Reading a nanobody's interface with a cupin-domain protein

Target, a cupin domain-containing protein from Alphaproteobacteria: MSDMERRSAFALGLAAVAFATPRAAEAQADNQGREIGPGVRQVDLGERESVLPAYKRLRMRDVVIQPGAATPDRAKMNDMLCHMTEGELAVRQNDNHFTVRKGDVWACAKGNTTEGTKNNGGTVAVMRIIDLLPG
Starting binder, a nanobody: QVKLEESGGGLVQAGGSLRLSCAASGRTSSIFIMGWFRQTPGKERELVAAILVSSGYTHYADSVKGRFTISRDNAKSTVYLQMNSLKPEDTAVYYCAADLTDDDVTYWGPGTQVTVSS

Modelled complex:
């Protein structure tokens, strides 16, 4: 197998990540979001009204976390649903720690959750957050 | 950056009232939500009340519902916590907190002591 085929197969195995990550990261960095901490960028994805009586407004955002970067432990003042769309994160939620990977969903409860995350991986991690807001 | 300063803490007899204030300065236009936490020695901070800046919607811990009211003065970038029917178990350091729409840091005030004597 040639070096080009290994790079192509590796790029196809991680290709969406590798091709998408360099070009998508550059396009996203140029056109989307802002840095909110060292190696951490937030992309606002919109707000809309909800029919849920307790959560009349939903706000969606992506948190893009570079390899080696972390979000600090933060106490939560609103409920959130979190979903991994790329990569993986080590999560410290109160005294509990767990790993989340692409496709995983978890939650933070207002007043009862302090949470921080760390990207111990070698590729960009993307955590999609839906803020659940009373209004 | 946002700076928060609490005031209004003190000593009060059970059944009494206090009003806490938290004045915000700096990038206050980016504040998304403000709230009050409290902490007793040896325990973690607990959320007492929060208010969404844009909508004014509020929420409270079950232990303070009906007794405490959070409110905001838009003109002064200030939130208040009216604490009525105080109980000895409300004794704690009360901290003002703010989250902004555009960073991943919660800003905290230095805290104000509330002591409720029986």
């Amino acid at each position: 197998m040639s070096d080009m085929e290994r790079r192509s197969a590796f790029a196809l195995g991680l290709a969406a990540v590798a091709f998408a990550t360099p070009r998508a990261a550059e396009a996203q960095a140029d056109n989307q979001g802002r840095e909110i901490g060292p190696g951490v960028r937030q992309v606002d994805l919109g707000e809309r009204e909800s029919v849920l009586p307790a959560y009349k407004r939903l706000r969606m955002r992506d948190v893009v976390i570079q390899p080696g970067a972390a979000t600090p432990d933060r106490a939560k003042m609103n409920d959130m649903l979190c979903h991994m769309t790329e990569g993986e994160l080590a999560v410290r939620q109160n005294d509990n720690h767990f790993t989340v990977r692409k496709g995983d969903v978890w939650a933070c409860a207002k007043g009862n959750t302090t949470e921080g995350t760390k990207n111990n991986g070698g590729t960009v991690a993307v955590m999609r957050i839906i803020d659940l807001l009373p209004g | 950056q946002v700076k928060l300063e609490e005031s209004g803490g003190g000593l009060v007899q059970a059944g009494g009232s206090l009003r806490l204030s938290c004045a915000a300065s700096g990038r206050t236009s980016s504040i998304f939500i403000m709230g009050w936490f409290r902490q007793t020695p040896g325990k973690e901070r607990e959320l007492v009340a929060a208010i969404l800046v844009s909508s004014g919607y509020t929420h409270y811990a079950d232990s303070v519902k009906g007794r405490f009211t959070i409110s905001r003065d838009n003109a002064k970038s200030t939130v208040y916590l009216q604490m009525n029917s105080l109980k000895p178990e409300d004794t704690a350091v009360y901290y003002c907190a703010a989250d902004l729409t555009d960073d991943d840091v919660t800003y905290w005030g230095p805290g104000t002591q509330v002591t409720v004597s029986s």

Where does this nanobody sit, and what does it touch? Residues are numbered sequentially along each chain as shown. The target's site combines strands, carrying R34, I36, Q42 and R59, with loops carrying R74, A75, M77, K110 and the stretch from L133 to G135. It is rich in positive charge, with greasy patches between the arginines and lysines. On the binder, CDR3 covers the strands: D99 forms a salt bridge with the target's R74, D102 forms one with R34, and D104 pairs backbone to backbone with I36. I33, F37 and L47 lie against M77, while F32, L52, S55 and Y57 reach the L133 to G135 end. Every structure and every verdict on binding here is computed, not measured at the bench.

1. What happens if the binder's S55 loses its hydroxyl and D104 trades its acid for a ring, as S55V and D104H together? The predicted effect is strongly negative, and the incumbent stays. In the incumbent, S55 uses its side chain to hydrogen-bond the backbone of the target's G135, and D104 pairs with I36 and rests on I36 and P72. The new design has no trustworthy placement, so its contacts cannot be read. Valine cannot make the serine's side-chain hydrogen bond, which may contribute, but the two swaps are not separated.

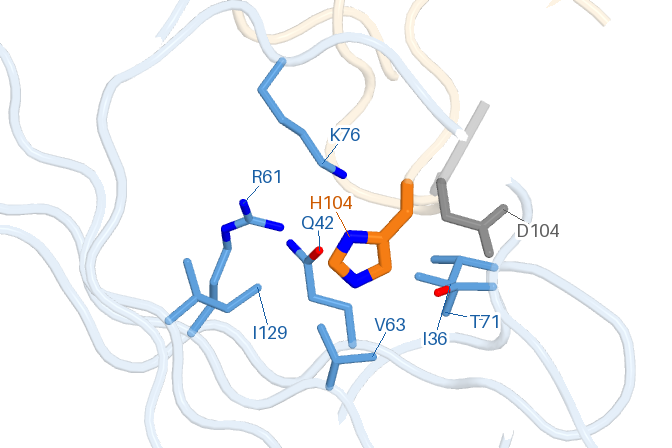
Close-up of D104H, with the old side chain in gray, the new one in orange and the target's residues, including I36, Q42 and T71, in blue. Only one of the repeated predictions is pictured each time, with dashes for its possible hydrogen bonds; the discussion ignores those that don't recur across predictions.

2. Can D99 keep its charge but grow longer, as D99E? Predicted binding is much reduced, and the incumbent holds. D99 forms a salt bridge with the target's R74 and also touches M77. Glutamate carries the same charge, yet the model finds no reliable pose for it. As this swap is made alone, the result belongs to it: the likely inference is that the extra length, not the charge, is poorly accommodated here.

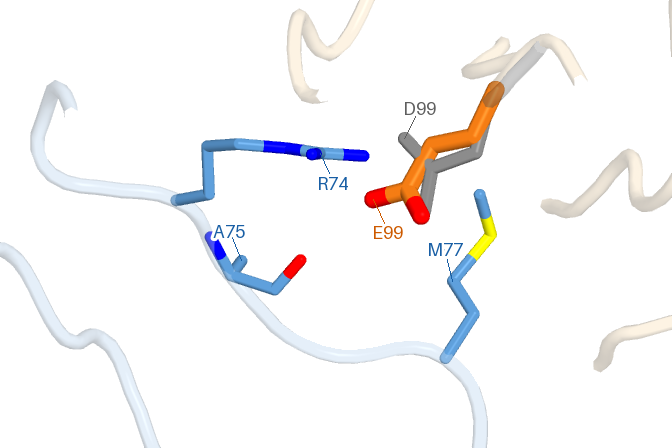
Close-up of D99E, laid onto the earlier design's pose, with the target's R74, A75 and M77.

3. R27 sits near the target's R34, like charge facing like. What if it is reversed with R27E, while F32 becomes a larger aromatic with F32W? Predicted affinity is lower, and the incumbent remains. E27 finds no steady partner on the target. W32 still covers L133 and adds N78, and D104 gains a salt bridge with R74, but D102 loses its salt bridge with R34. That loss may outweigh the gains; the contacts do not show which swap is responsible.

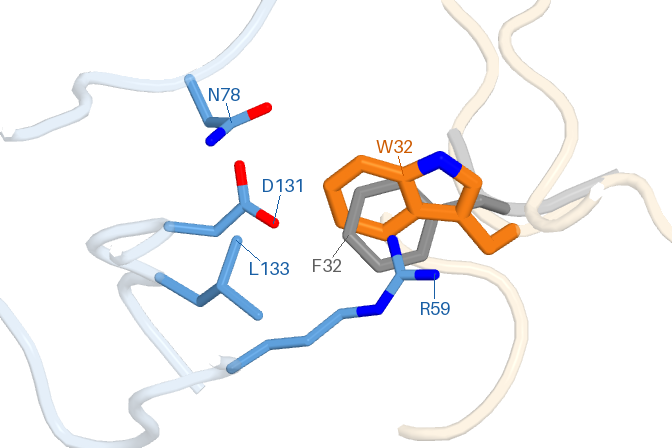
Close-up of F32W, with the target's R59, N78, D131 and L133.

4. How much do two neighboring acids in CDR3 matter? Consider D103T with D104P. The predicted effect is negative by a wide margin, so the incumbent is kept. D103 lies against the target's I36, and D104 pairs with that same residue through its backbone while also reaching R74. No dependable pose emerges for the new pair. Proline lacks the backbone N–H that other residues offer, a plausible handicap where backbone pairing matters, though D103T changes at the same time.

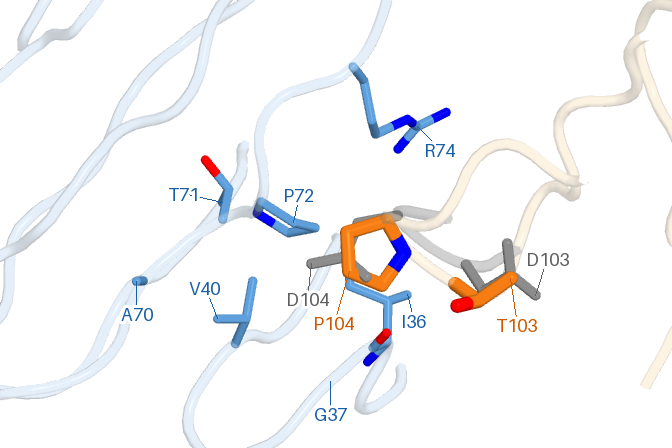
Close-up of D103T and D104P, with the target's I36, V40, P72 and R74 among the residues drawn.

5. Could a big aromatic replace the acid that faces the target's R34? The design combines A98N with D102W. Predicted binding falls sharply, and the incumbent is unchanged. A98 makes only a marginal contact with M77, but D102 holds R34 by both a salt bridge and a backbone hydrogen bond. The modelled complex no longer settles convincingly. Tryptophan has no negative charge to offer an arginine, which probably hurts, although A98N cannot be cleared of blame.

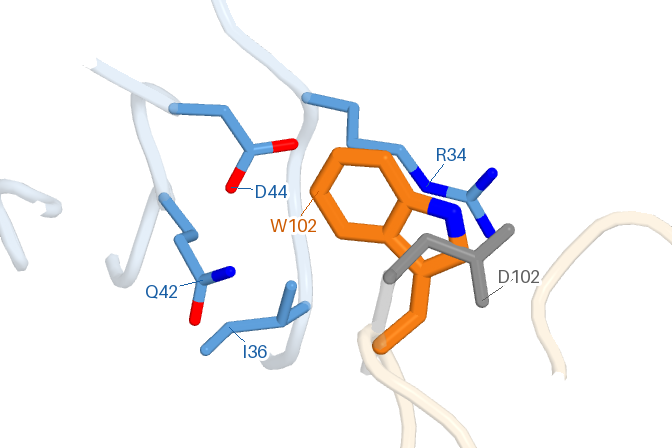
Close-up of D102W, with the target's R34, I36, Q42 and D44.

6. What if two side chains are trimmed, I33V by a little and D104G down to nothing? Predicted affinity is far lower, and the incumbent carries on. I33 rests on the target's M77; D104 touches I36 and P72 and pairs with the I36 backbone. The new design cannot be placed with confidence. Less side chain means less surface to bury, a reasonable inference for both positions, but the pair cannot be divided.

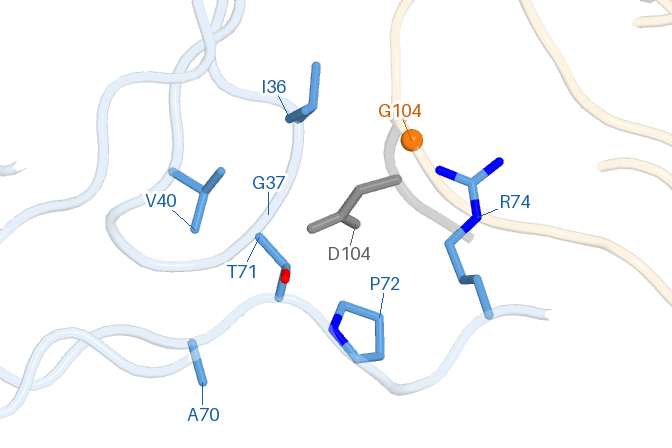
Close-up of D104G, laid onto the earlier design's pose, with the target's I36, V40, T71 and P72 among the residues drawn.

7. Now put an acid where the arginines gather: T101E, along with V105L. The predicted effect is positive, and this design becomes the incumbent. T101's backbone hydrogen bonds to the target's Q42 and R59 give way to one from E101 to R34, while L105 lightly grazes P72 and R74. There are losses too: D102 gives up its salt bridge with R34, and D103 leaves I36. Negative charge close to R34 and R59 plausibly helps, but V105L may share the credit.

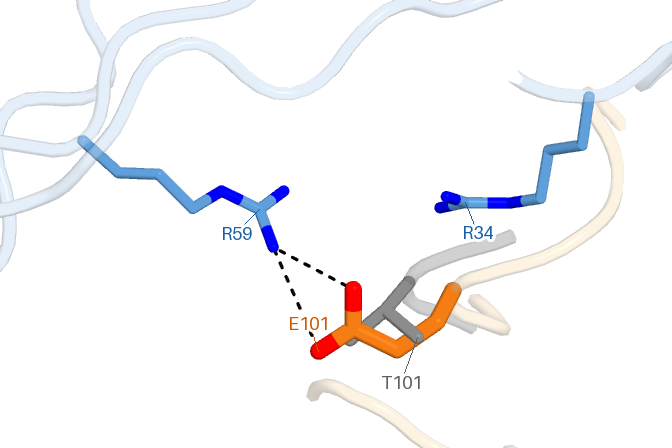
Close-up of T101E, with the target's R34 and R59.

8. Does the new L105 do better as a charged residue, and S55 as a larger amide? The design is S55N with L105K. Predicted binding is reduced, and the incumbent survives. The side-chain hydrogen bond from S55 to the backbone of G135 disappears, leaving N55 with only loose contact with the target's R57, P134 and G135. K105 stays near R74 and loses P72. Lysine beside an arginine is like charge against like, a likely penalty, but the lost hydrogen bond could matter as much.

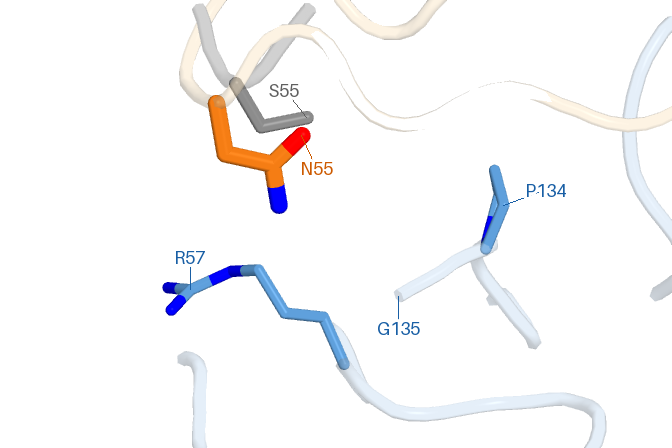
Close-up of S55N, with the target's R57, P134 and G135.

9. What do two leucines in CDR3 contribute? Replace both with polar amides, L100Q and L105Q. The predicted effect is strongly negative, and the incumbent stands. Little visible contact is at stake: residue 100 has no steady partner before or after, and residue 105 merely slips from grazing P72 and R74 to grazing R74 alone. D104 even gains a salt bridge with R74. The contacts therefore do not explain so large a fall, nor which swap causes it.

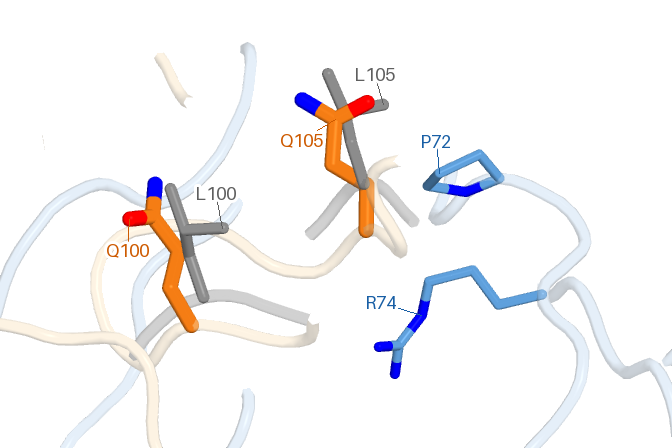
Close-up of L100Q and L105Q, with the target's P72 and R74.

10. If an acid is present at position 101, does its length matter? Test E101D, which shortens the side chain and keeps the charge. Predicted affinity is higher, and this design takes over as the incumbent. The backbone hydrogen bond to the target's R34 is retained, and D101 adds a salt bridge with R59 that E101 lacks. The swap stands alone, so the gain is its own, and the new charge pairing is the likely reason.

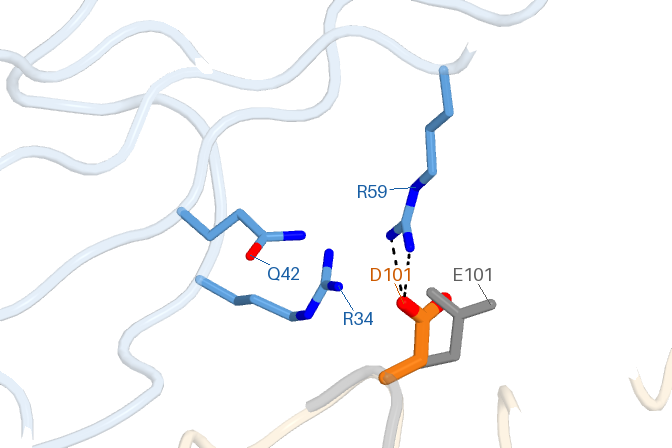
Close-up of E101D, with the target's R34, Q42 and R59.

11. What if D99 is lengthened again while D101 turns greasy, as D99E and D101I? Predicted binding is much reduced, leaving the incumbent in place. The two aspartates hold the target's R74 and R59 respectively, each by a salt bridge. With both altered, the model offers no credible pose. Isoleucine cannot pair with an arginine's charge, and D99E already fails by itself, so this design says little about D101I alone.

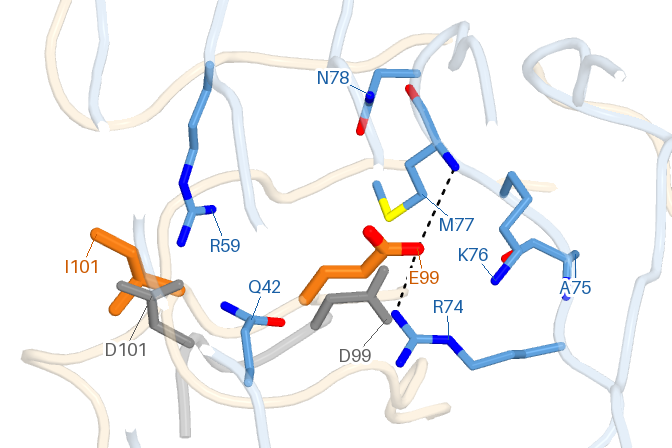
Close-up of D99E and D101I, with the target's R59, R74 and M77 among the residues drawn.

12. Then what does D101I do with D99 left intact? Here it comes with S55N. The predicted effect is again heavily negative, and the incumbent is retained. This time contacts can be read, in a shifted pose. I101 lies on the target's R59 and hydrogen-bonds to Q42 and R59 through its backbone, but the salt bridge is gone. N55 has no steady contact, D104 loses its pairing with I36, and T106 loses R74. Losing the acid probably hurts, though S55N may contribute.

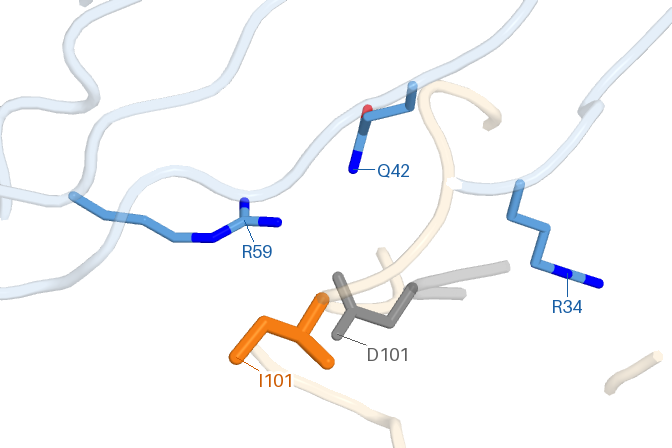
Close-up of D101I, with the target's R34, Q42 and R59.

13. Can the surface around the target's M77 be recut by moving a branch and removing a methyl, with I33L and A50G? Predicted affinity drops a long way, and the incumbent is untouched. I33 rests on M77, and A50 just reaches it. The changed design has no pose worth reading. Both swaps are small and greasy-to-greasy or smaller, so a subtle misfit is possible, but the contacts give no firm reason.

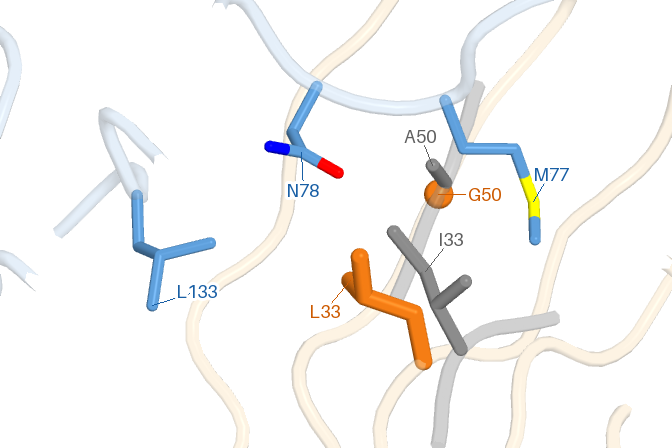
Close-up of I33L and A50G, with the target's M77, N78 and L133.

14. What if an acid faces the target's lysine while another acid becomes a hydrocarbon, as H59D and D104I? Predicted binding is greatly improved, and this design is the new incumbent. H59 had covered N78, K110 and P134; D59 instead forms a salt bridge with K110. I104 keeps the backbone pairing with I36 and spreads over I36, G37, V40, T71 and P72. F37 also gains G111 and T113, while T106 loses its bond to R74. Opposite charge at one site and greasy burial at the other both look favorable, but their shares are unknown.

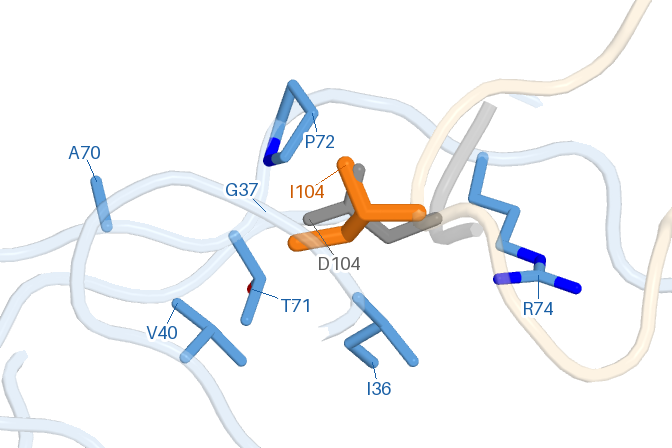
Close-up of D104I, with the target's I36, V40, T71 and P72 among the residues drawn.

15. Could D99 give up its charge and D103 become aromatic, as D99Q and D103Y? The predicted effect is negative and large, so the incumbent stays. Q99 hydrogen-bonds to the backbone of the target's A75 and keeps M77, but the salt bridge with R74 is lost. Y103 covers R59, R61 and R74. Meanwhile D101 loses R59, L100 loses R74, and I104 loses its backbone pairing with I36. New contacts do not make up for these, perhaps because an uncharged amide cannot replace the acid.

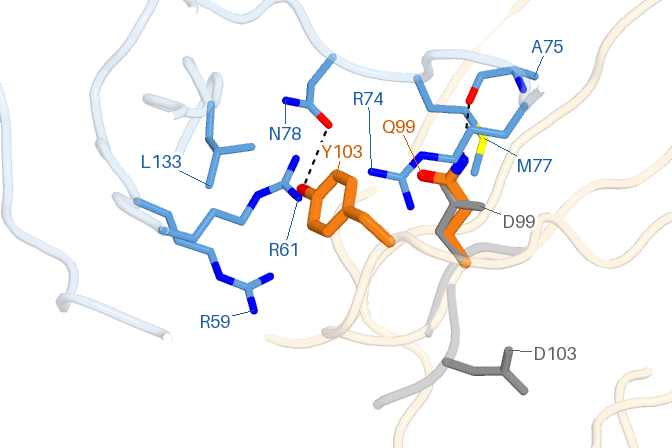
Close-up of D99Q and D103Y, with the old binder laid onto the new pose and the target's R59, R61, R74 and A75 among the residues drawn.

16. Is it the acid at 101 that counts, or just the backbone there? D101P, made alone, probes this. Predicted affinity is lower, and the incumbent keeps its place. P101 still makes the backbone hydrogen bond to the target's R34, and D102 now rests on R34, but the salt bridges from D101 to R34 and R59 vanish. The backbone contact alone is evidently not enough in the model; the missing charge is the likely cost.

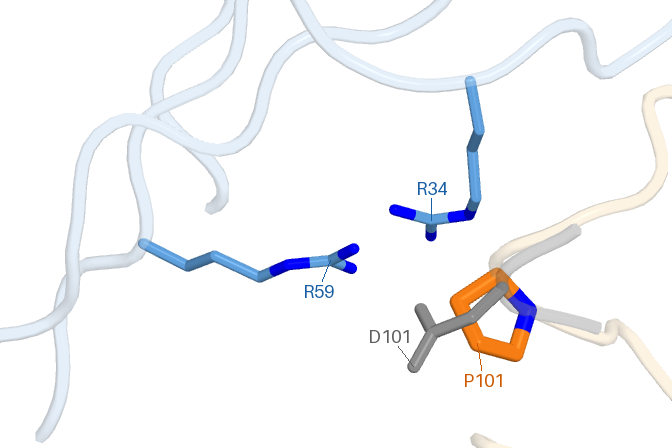
Close-up of D101P, with the target's R34 and R59.

17. And T106, does its hydroxyl earn its keep? Try T106A. Predicted binding is essentially unchanged, and the incumbent is carried forward. T106 hydrogen-bonds to the backbone of the target's A75 and rests on it; A106 touches R74 instead. A50 gains M77, while D99 no longer lies against R74 and L100 loses its backbone bond there. Gains and losses may roughly cancel, so the hydroxyl looks dispensable here.

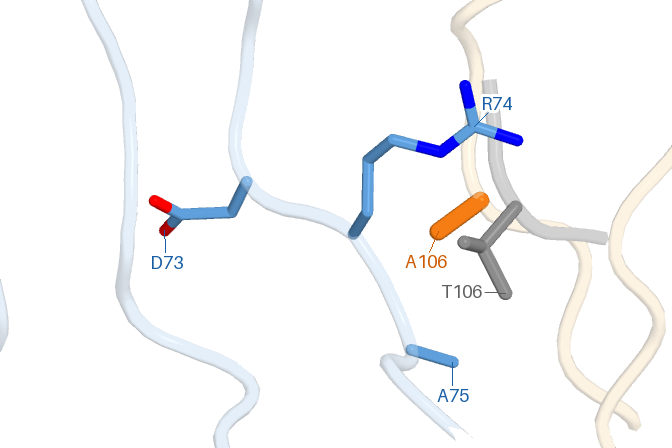
Close-up of T106A, with the target's D73, R74 and A75.

The overall best is therefore the design that brought in H59D and D104I, built on T101D and V105L. Its predicted binding is far better than the starting nanobody's, and its modelled interface is confident.

Final binder: QVKLEESGGGLVQAGGSLRLSCAASGRTSSIFIMGWFRQTPGKERELVAAILVSSGYTDYADSVKGRFTISRDNAKSTVYLQMNSLKPEDTAVYYCAADLDDDILTYWGPGTQVTVSS

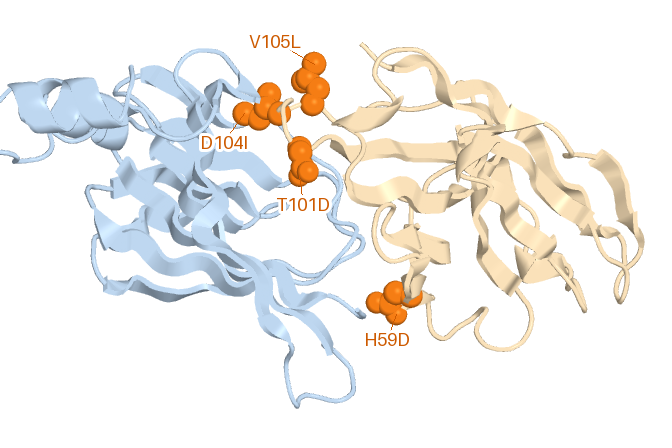
The whole final complex, with the target in pale blue, the binder in pale orange and the side chains that differ from the start as orange spheres.

What, then, does this target want from a binder? The predictions favor short acids set against its positive charges. Position 99 wants aspartate facing R74: glutamate fails even alone, and glutamine fails in company. Position 101 also wants aspartate, near R34 and R59; glutamate appears in an improved design but is bettered by aspartate, proline is worse, and isoleucine fails in both pairings. Aspartate at 59, facing K110, looks promising, though it arrives together with D104I.

Between the charges, the site favors greasy surface. Isoleucine at 104 suits the patch around I36, V40 and P72, while histidine, proline and glycine there all appear in failing pairs. Position 105 seems to prefer leucine to lysine or glutamine, again only on paired evidence. I33 is best left alone beside M77, since valine and leucine both occur in designs that collapse. Serine at 55 is the safe choice for reaching the backbone of G135, as every design that replaces it does worse, always with a second swap. Position 106 is more forgiving.

What should be avoided? The predictions warn against lengthening D99, removing the acid at 101, and placing a bulky aromatic at 102 or 103, the last with less certainty because each was tried alongside another change. They also teach a habit of reading: a new contact is worth having only if the older anchors survive it.